The target is Csm2, a bacterial protein of the type III-A CRISPR system. Its site is largely helical, mixing hydrophobic patches with acidic and basic side chains.

Target sequence: MTERPAEPFRDRWARLSVCEQMANIGSEVGRGLNWRNKGNEDQSRKAVIRALDLLNLSLDTVRPFSRLKEFARLREALVDYFFESNQFASSEKLWRSYFDHFNYFARRNR

Starting binder, a 70-residue minibinder: MSFAKLYFKYSNKKSREKQLENLFIKFYKQVGSLEEAKKEFLELIPGYLKKHQKKKRKFLKKLVKAAEKQ

Backbone model:
Amino acid sequence: MTERPAEPFRDRWARLSVCEQMANIGSEVGRGLNWRNKGNEDQSRKAVIRALDLLNLSLDTVRPFSRLKEFARLREALVDYFFESNQFASSEKLWRSYFDHFNYFARRNR
Amino acid sequence: MSFAKLYFKYSNKKSREKQLENLFIKFYKQVGSLEEAKKEFLELIPGYLKKHQKKKRKFLKKLVKAAEKQ
Repeated sequence: MTERPAEPFRDRWARLSVCEQMANIGSEVGRGLNWRNKGNEDQSRKAVIRALDLLNLSLDTVRPFSRLKEFARLREALVDYFFESNQFASSEKLWRSYFDHFNYFARRNR
Repeated sequence: MSFAKLYFKYSNKKSREKQLENLFIKFYKQVGSLEEAKKEFLELIPGYLKKHQKKKRKFLKKLVKAAEKQ
């Protein structure tokens, strides 16, 4: 019996729905917000880096163009908020509300 | 890859601008028009470039040049 080769994570990720992808990304962003509230900027940025790497995978395959625009804006806003001066004026409430939308639908679509 | 290398990817302006360049190429490939891709990409220009018109123009030219090489 031959051993089945491991499937690349990128391929497993691409098979998730957009809502499932965004729920996982949102989980990492939520962890980043929690660490920042505790004053731990290093752990906050580590969590958000994981979120950004996942988002980059989503950007590789996302359709239609309106969704590509949305996810591109999300990436730039996350970098601005967590790594720069928050020139887009994002808030913690905005981040939690945005990702809660996807968490709700991901759980319903089992 | 070390975590320091991943951190540099998102905290360094040069690395961000390279990622934006790659993203602009994706915009161009999906819309099929360089002028439309430019129009749609304006809202993604980082704040440190938006507030400096000369740097913004130079960056946009760089994006167009990169897309034309595709």

Structures and binding outcomes here are all computed predictions, not measurements. Each step modifies the best design so far and is compared with it. Substitutions are in the binder, and the residues they touch are the target's.

## Step 1: Position 19

Problem: Gln19 hydrogen-bonds through backbone to Arg75. Does changing glutamine 19 to aspartate tighten the hold?

Solution: Seemingly not; the predicted grip loosens. Asp19 forms a salt bridge with Arg75 but sits near Glu76, whose like charge may outweigh that gain.

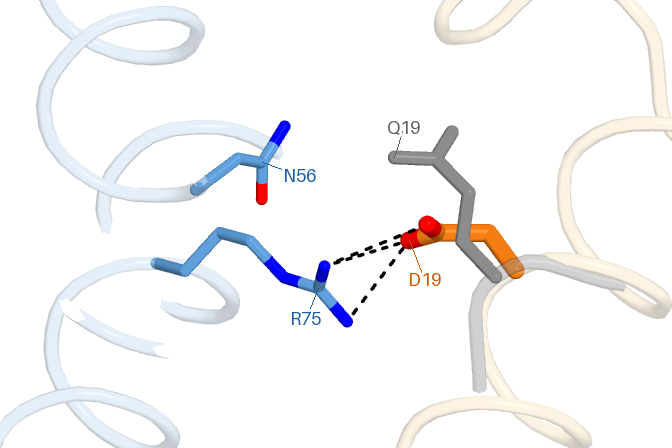
Glutamine 19 to aspartate near Asn56 and Arg75, with the old side chain gray, the new orange and target residues blue. Each close-up shows one of several predicted models, with close polar atoms joined by dashes; the text counts only contacts that most of the models share.

## Step 2: Positions 3 and 16

Problem: Phe3 rests on Lys46 and Ile49; Arg16 pairs with Glu76 and Glu84 and touches Val79. Are phenylalanine 3 to tyrosine and arginine 16 to tyrosine favorable together?

Solution: No, they are predicted to be unfavorable. The pose shifts, bringing Tyr3 to Leu52, Val79 and Phe83. Tyr16 hydrogen-bonds to Glu76, but the lost salt bridges may matter.

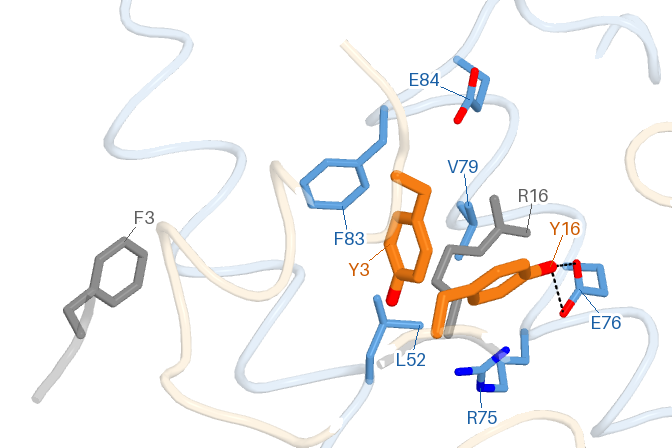
Phenylalanine 3 and arginine 16 to tyrosine, overlaid on the new pose near Leu52, Glu76, Val79 and Phe83.

## Step 3: Position 44

Problem: Leu44, in the third helix, lies against Ala72 and Arg73. Does leucine 44 to valine damage binding?

Solution: It doesn't; predicted binding improves, and the substitution stays. Val44 keeps both contacts, while binder Glu43 gains a salt bridge with Lys69. The shorter side chain may let this helix settle better.

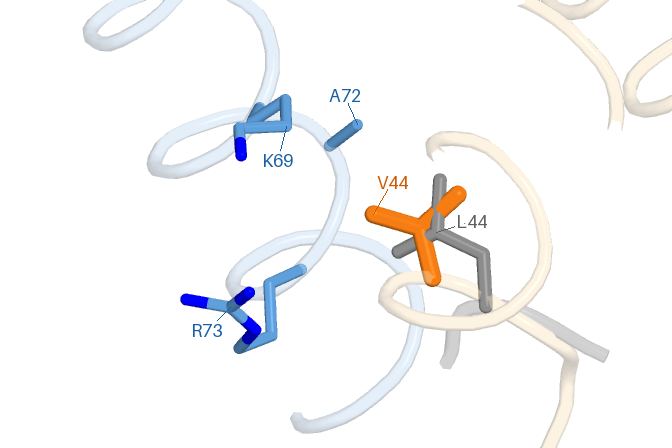
Leucine 44 to valine beside Lys69, Ala72 and Arg73.

## Step 4: Positions 6, 16 and 44

Problem: Leu6 touches Ile49, Arg16 meets Glu76 and Val79, and Val44 meets Ala72 and Arg73. Does the binder hold as well with leucine 6 to valine, arginine 16 to tyrosine and valine 44 to alanine?

Solution: No, its predicted hold is far weaker. Val6 still reaches Ile49, but Tyr16 and Ala44 only graze the target, and binder Glu43 loses its salt bridges. The blame may be shared.

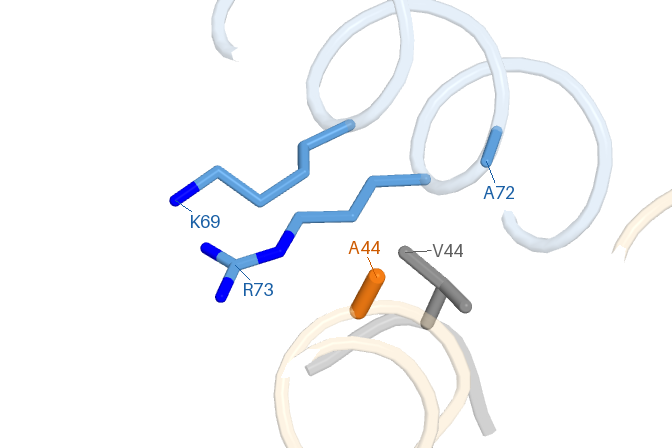
Valine 44 to alanine beside Lys69, Ala72 and Arg73.

## Step 5: Positions 3 and 7

Problem: Phe3 now touches Arg50; Tyr7 hydrogen-bonds to Arg45 and packs against it, Ile49 and Phe83. Do phenylalanine 3 to leucine and tyrosine 7 to leucine tighten the grip?

Solution: Seemingly yes, in the model, and both carry forward. Leu3 meets Asp42 and Lys46. Leu7 keeps the packing without the hydrogen bond, suggesting that hydrophobic contact suffices there.

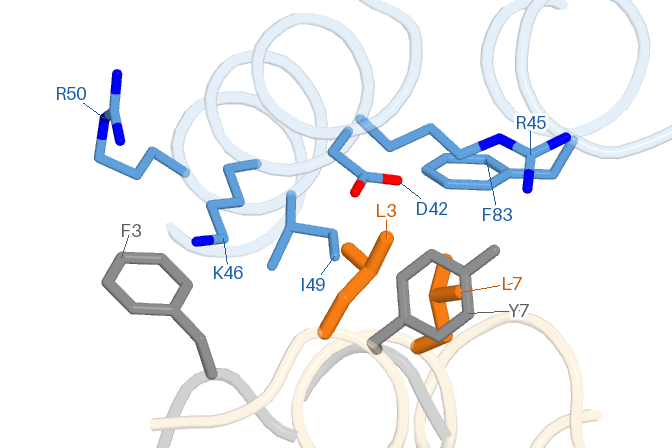
Phenylalanine 3 and tyrosine 7 to leucine near Asp42, Arg45, Lys46, Ile49 and Phe83.

## Step 6: Position 16

Problem: Arg16, in the second helix, pairs with Glu76 and touches Val79, close to positively charged Arg75. Is arginine 16 to tyrosine favorable alone?

Solution: No, it is predicted to be highly unfavorable. Tyr16 lies against Arg75 and Val79 and hydrogen-bonds to Glu76. A neutral hydrogen bond seems a poor replacement for the salt bridge.

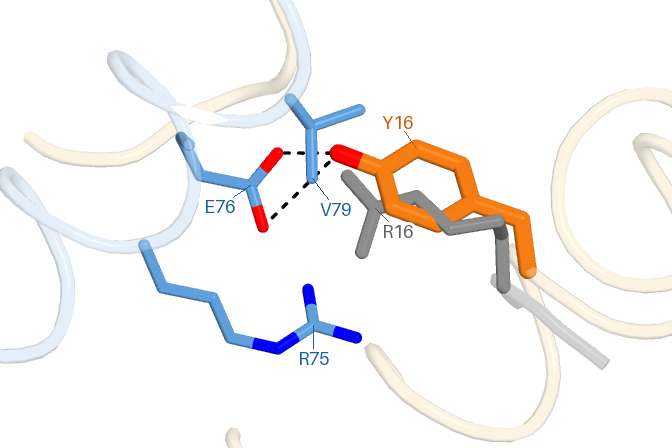
Arginine 16 to tyrosine beside Arg75, Glu76 and Val79.

## Step 7: Positions 3 and 26

Problem: Leu3 touches Asp42 and Lys46; Lys26 pairs with Asp60 and hydrogen-bonds to Leu59's backbone. Do leucine 3 to tyrosine and lysine 26 to phenylalanine damage binding?

Solution: They do; predicted binding suffers badly, and no reliable placement emerges. Phenylalanine cannot make lysine's polar bonds, a possible but unisolated cause.

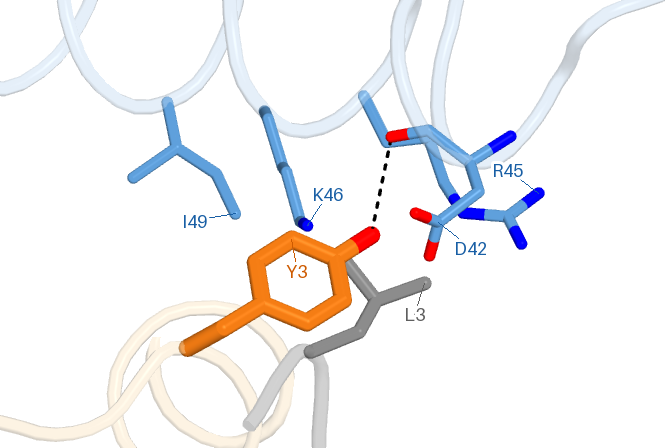
Leucine 3 to tyrosine near Asp42, Arg45, Lys46 and Ile49.

## Step 8: Positions 16 and 44

Problem: Arg16 pairs with Glu76, and Val44 rests on Ala72 and Arg73. Does the hold survive arginine 16 to valine and valine 44 to methionine?

Solution: No, the modeled hold is much poorer. Met44 extends to Glu76, but Val16 finds no lasting contact and binder Glu43 loses its salt bridges. Lost charge pairing is a likely contributor.

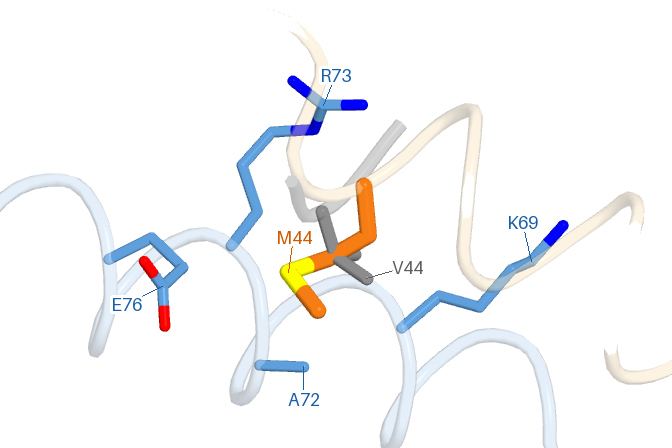
Valine 44 to methionine beside Lys69, Ala72, Arg73 and Glu76.

## Step 9: Positions 10, 40 and 45

Problem: Tyr10 touches Ile49 and Leu52 and hydrogen-bonds to Asp53 and Asn56. Glu40 pairs with Lys69, and Ile45 grazes Glu76 and Phe88. Do tyrosine 10 to phenylalanine, glutamate 40 to lysine and isoleucine 45 to valine tighten the grip?

Solution: Seemingly not; the predicted grip loosens greatly. Phe10 still packs but loses the hydrogen bonds, Lys40 loses the salt bridge, and Val45 has no steady partner. Either polar loss could be costly.

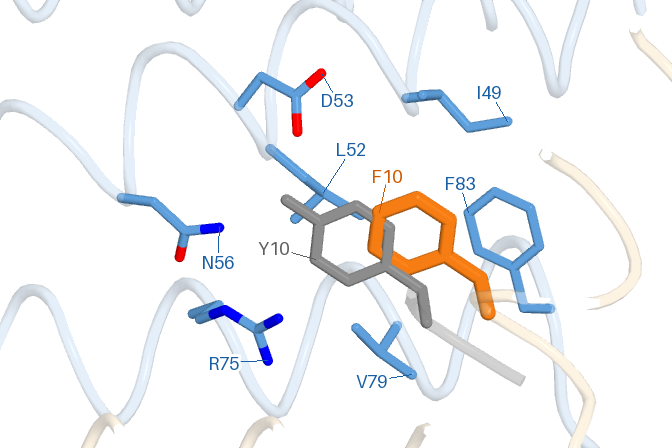
Tyrosine 10 to phenylalanine near Ile49, Leu52, Asp53, Asn56 and Phe83.

## Step 10: Positions 1 and 3

Problem: Met1 has no steady partner, while Leu3 touches Asp42 and Lys46. Are methionine 1 to isoleucine and leucine 3 to alanine favorable?

Solution: No, the prediction is strongly unfavorable. Ile1 remains unengaged, and Ala3 only brushes Asp42 and Ile49. Alanine is probably too small here, though it is not tested alone.

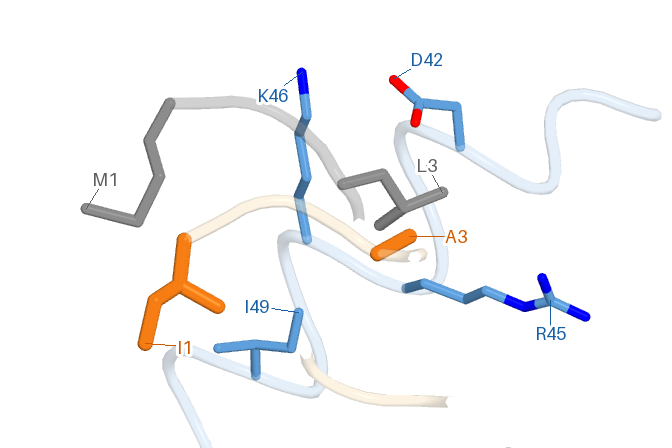
Methionine 1 to isoleucine and leucine 3 to alanine, shown with Asp42, Lys46 and Ile49.

## Step 11: Position 31

Problem: Val31 rests on Phe65. Does valine 31 to leucine damage binding?

Solution: It doesn't; predicted binding is about the same, and valine stays. Leu31 touches the same ring, so the extra carbon apparently adds little.

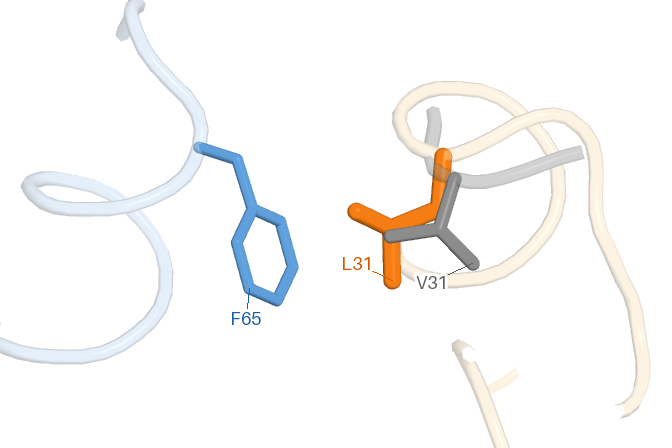
Valine 31 to leucine beside Phe65.

## Step 12: Positions 3, 6 and 30

Problem: Leu3 touches Asp42 and Lys46, Leu6 touches Lys46 and Ile49, and Gln30 touches Phe65. Does the binder hold as well with leucine 3 to tyrosine, leucine 6 to lysine and glutamine 30 to alanine?

Solution: Yes, and the prediction is even better, so all three stay. Tyr3 hydrogen-bonds to Asp42 while covering Lys46 and Ile49. Lys6 keeps Ile49 and pairs with Asp53, and Ala30 retains Phe65. Adding polar bonds while preserving packing may explain the joint gain.

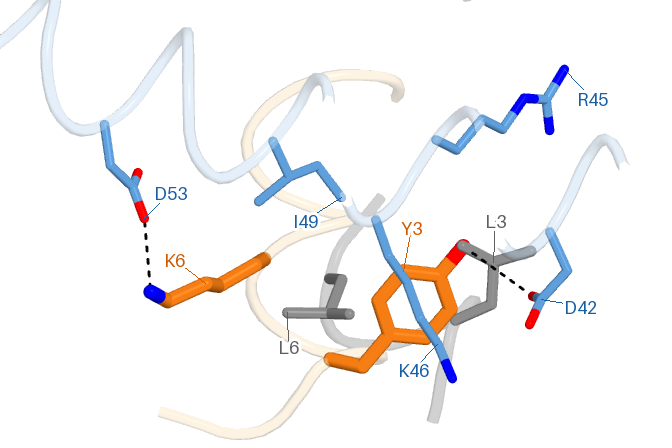
Leucine 3 to tyrosine and leucine 6 to lysine, overlaid on the new pose near Asp42, Lys46, Ile49 and Asp53.

## Step 13: Positions 31 and 51

Problem: Val31 touches Phe65, and Lys51, in a loop, grazes Gln87. Do valine 31 to leucine and lysine 51 to alanine tighten the hold?

Solution: Seemingly not; the predicted grip loosens. Leu31 keeps Phe65, but binder Ala30 loses it, and Ala51 has no steady contact. Neither substitution is isolated here.

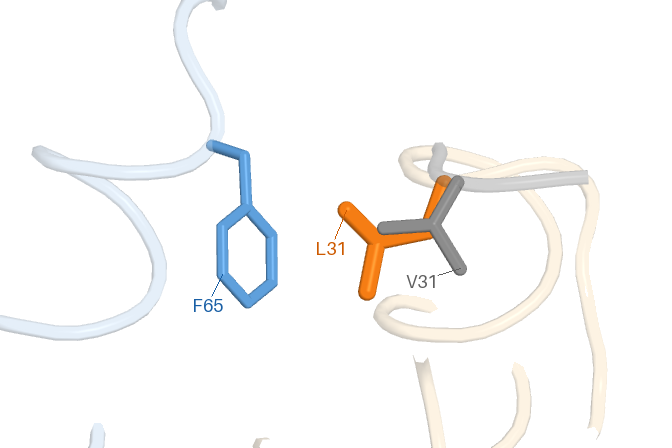
Valine 31 to leucine against Phe65.

## Step 14: Positions 7, 20 and 27

Problem: Leu7 touches Ile49 and Phe83, Leu20 grazes Arg75 and Glu76, and Phe27 covers Phe65, Leu68 and Lys69. Are leucine 7 to arginine, leucine 20 to lysine and phenylalanine 27 to tyrosine favorable?

Solution: No, they are predicted to be very unfavorable. Lys20 touches Glu76, and Tyr27 keeps its packing and adds Ala72. Arg7 pairs with Asp42 but leaves the hydrophobic patch and approaches like-charged Arg45, making it a plausible culprit.

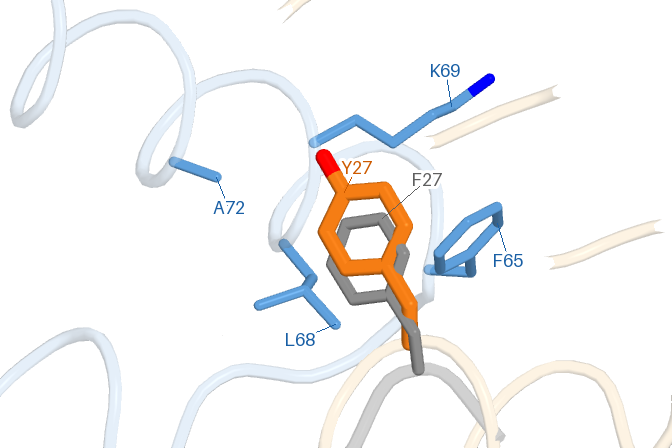
Phenylalanine 27 to tyrosine beside Phe65, Leu68, Lys69 and Ala72.

## Step 15: Position 19

Problem: Gln19 now only brushes Asn56 and Arg75. Does glutamine 19 to aspartate damage binding in this setting?

Solution: It does; predicted binding suffers. Asp19 merely grazes Arg75, while binder Tyr10 and Lys26 lose hydrogen bonds to Asp53 and Leu59. Its own contacts do not explain the decline.

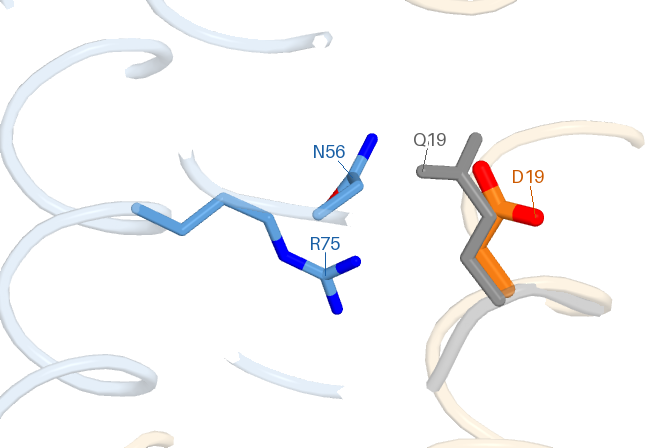
Glutamine 19 to aspartate near Asn56 and Arg75.

## Step 16: Positions 10, 26 and 46

Problem: Tyr10 hydrogen-bonds to Asp53 and Asn56, Lys26 pairs with Asp60, and Pro46 grazes Glu76 and Phe88. Does the hold survive tyrosine 10 to threonine, lysine 26 to tryptophan and proline 46 to phenylalanine?

Solution: No, the predicted hold is far worse, with no dependable binding pose. Removing the tyrosine and lysine anchors may be responsible, though replacing proline could also disturb the binder's loop.

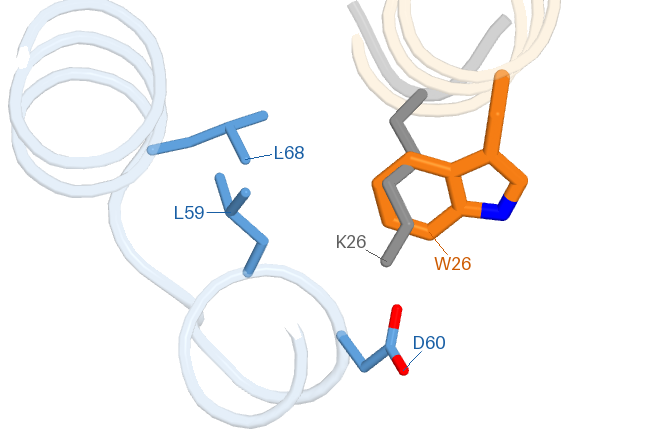
Lysine 26 to tryptophan, overlaid on the earlier pose near Leu59, Asp60 and Leu68.

## Step 17: Position 31

Problem: Val31 still rests on Phe65, now alongside binder Ala30. Does valine 31 to leucine alone tighten the grip?

Solution: Seemingly not; the modeled grip loosens. Leu31 keeps Phe65, but Ala30 loses it and binder Lys26 loses its bond to Leu59. Leucine, neutral earlier, may fit less well in this changed setting.

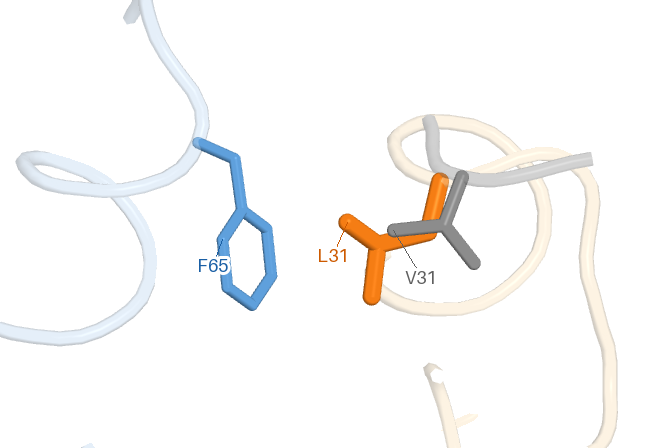
Valine 31 to leucine next to Phe65.

## What the target wants

The best design comes from step 12 and is predicted to bind far better than the start, with a confidently modeled interface. Its changed residues are Tyr3, Lys6, Leu7, Ala30 and Val44.

Final binder: MSYAKKLFKYSNKKSREKQLENLFIKFYKAVGSLEEAKKEFLEVIPGYLKKHQKKKRKFLKKLVKAAEKQ

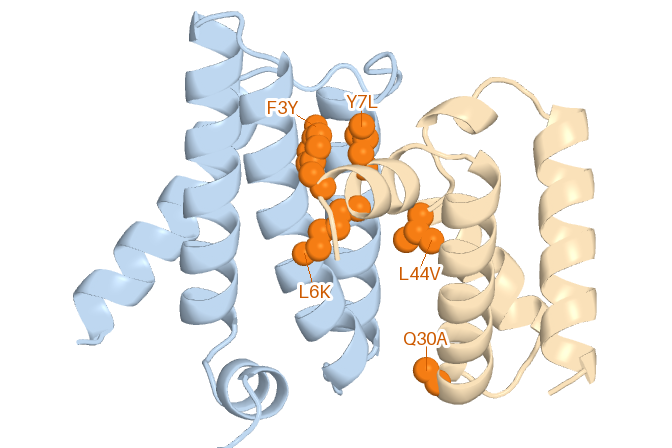
The final complex, with the target pale blue, the binder pale orange and side chains that differ from the start as orange spheres.

In the binder's first helix, the predictions favor a sizable side chain at 3, leucine at 7 against target Ile49 and Phe83, and tyrosine at 10 to combine packing with hydrogen bonds. Lysines at 6 and 9 meet target Asp53.

Along the other helices, they favor positive charge at 16 and 26, facing target Glu76 and Asp60, and glutamates at 40 and 43, facing target Lys69 and Arg73. Binder Phe27, Ala30 and Val31 cover target Phe65, while compact Val44 suits target Ala72 and Arg73.

The clearest predicted things to avoid are tyrosine in place of binder Arg16 and aspartate at 19; leucine at 31 is neutral at best. Alanine at 3, arginine at 7, aromatics at 26 and replacements of binder Tyr10 also fare poorly, though only alongside other substitutions.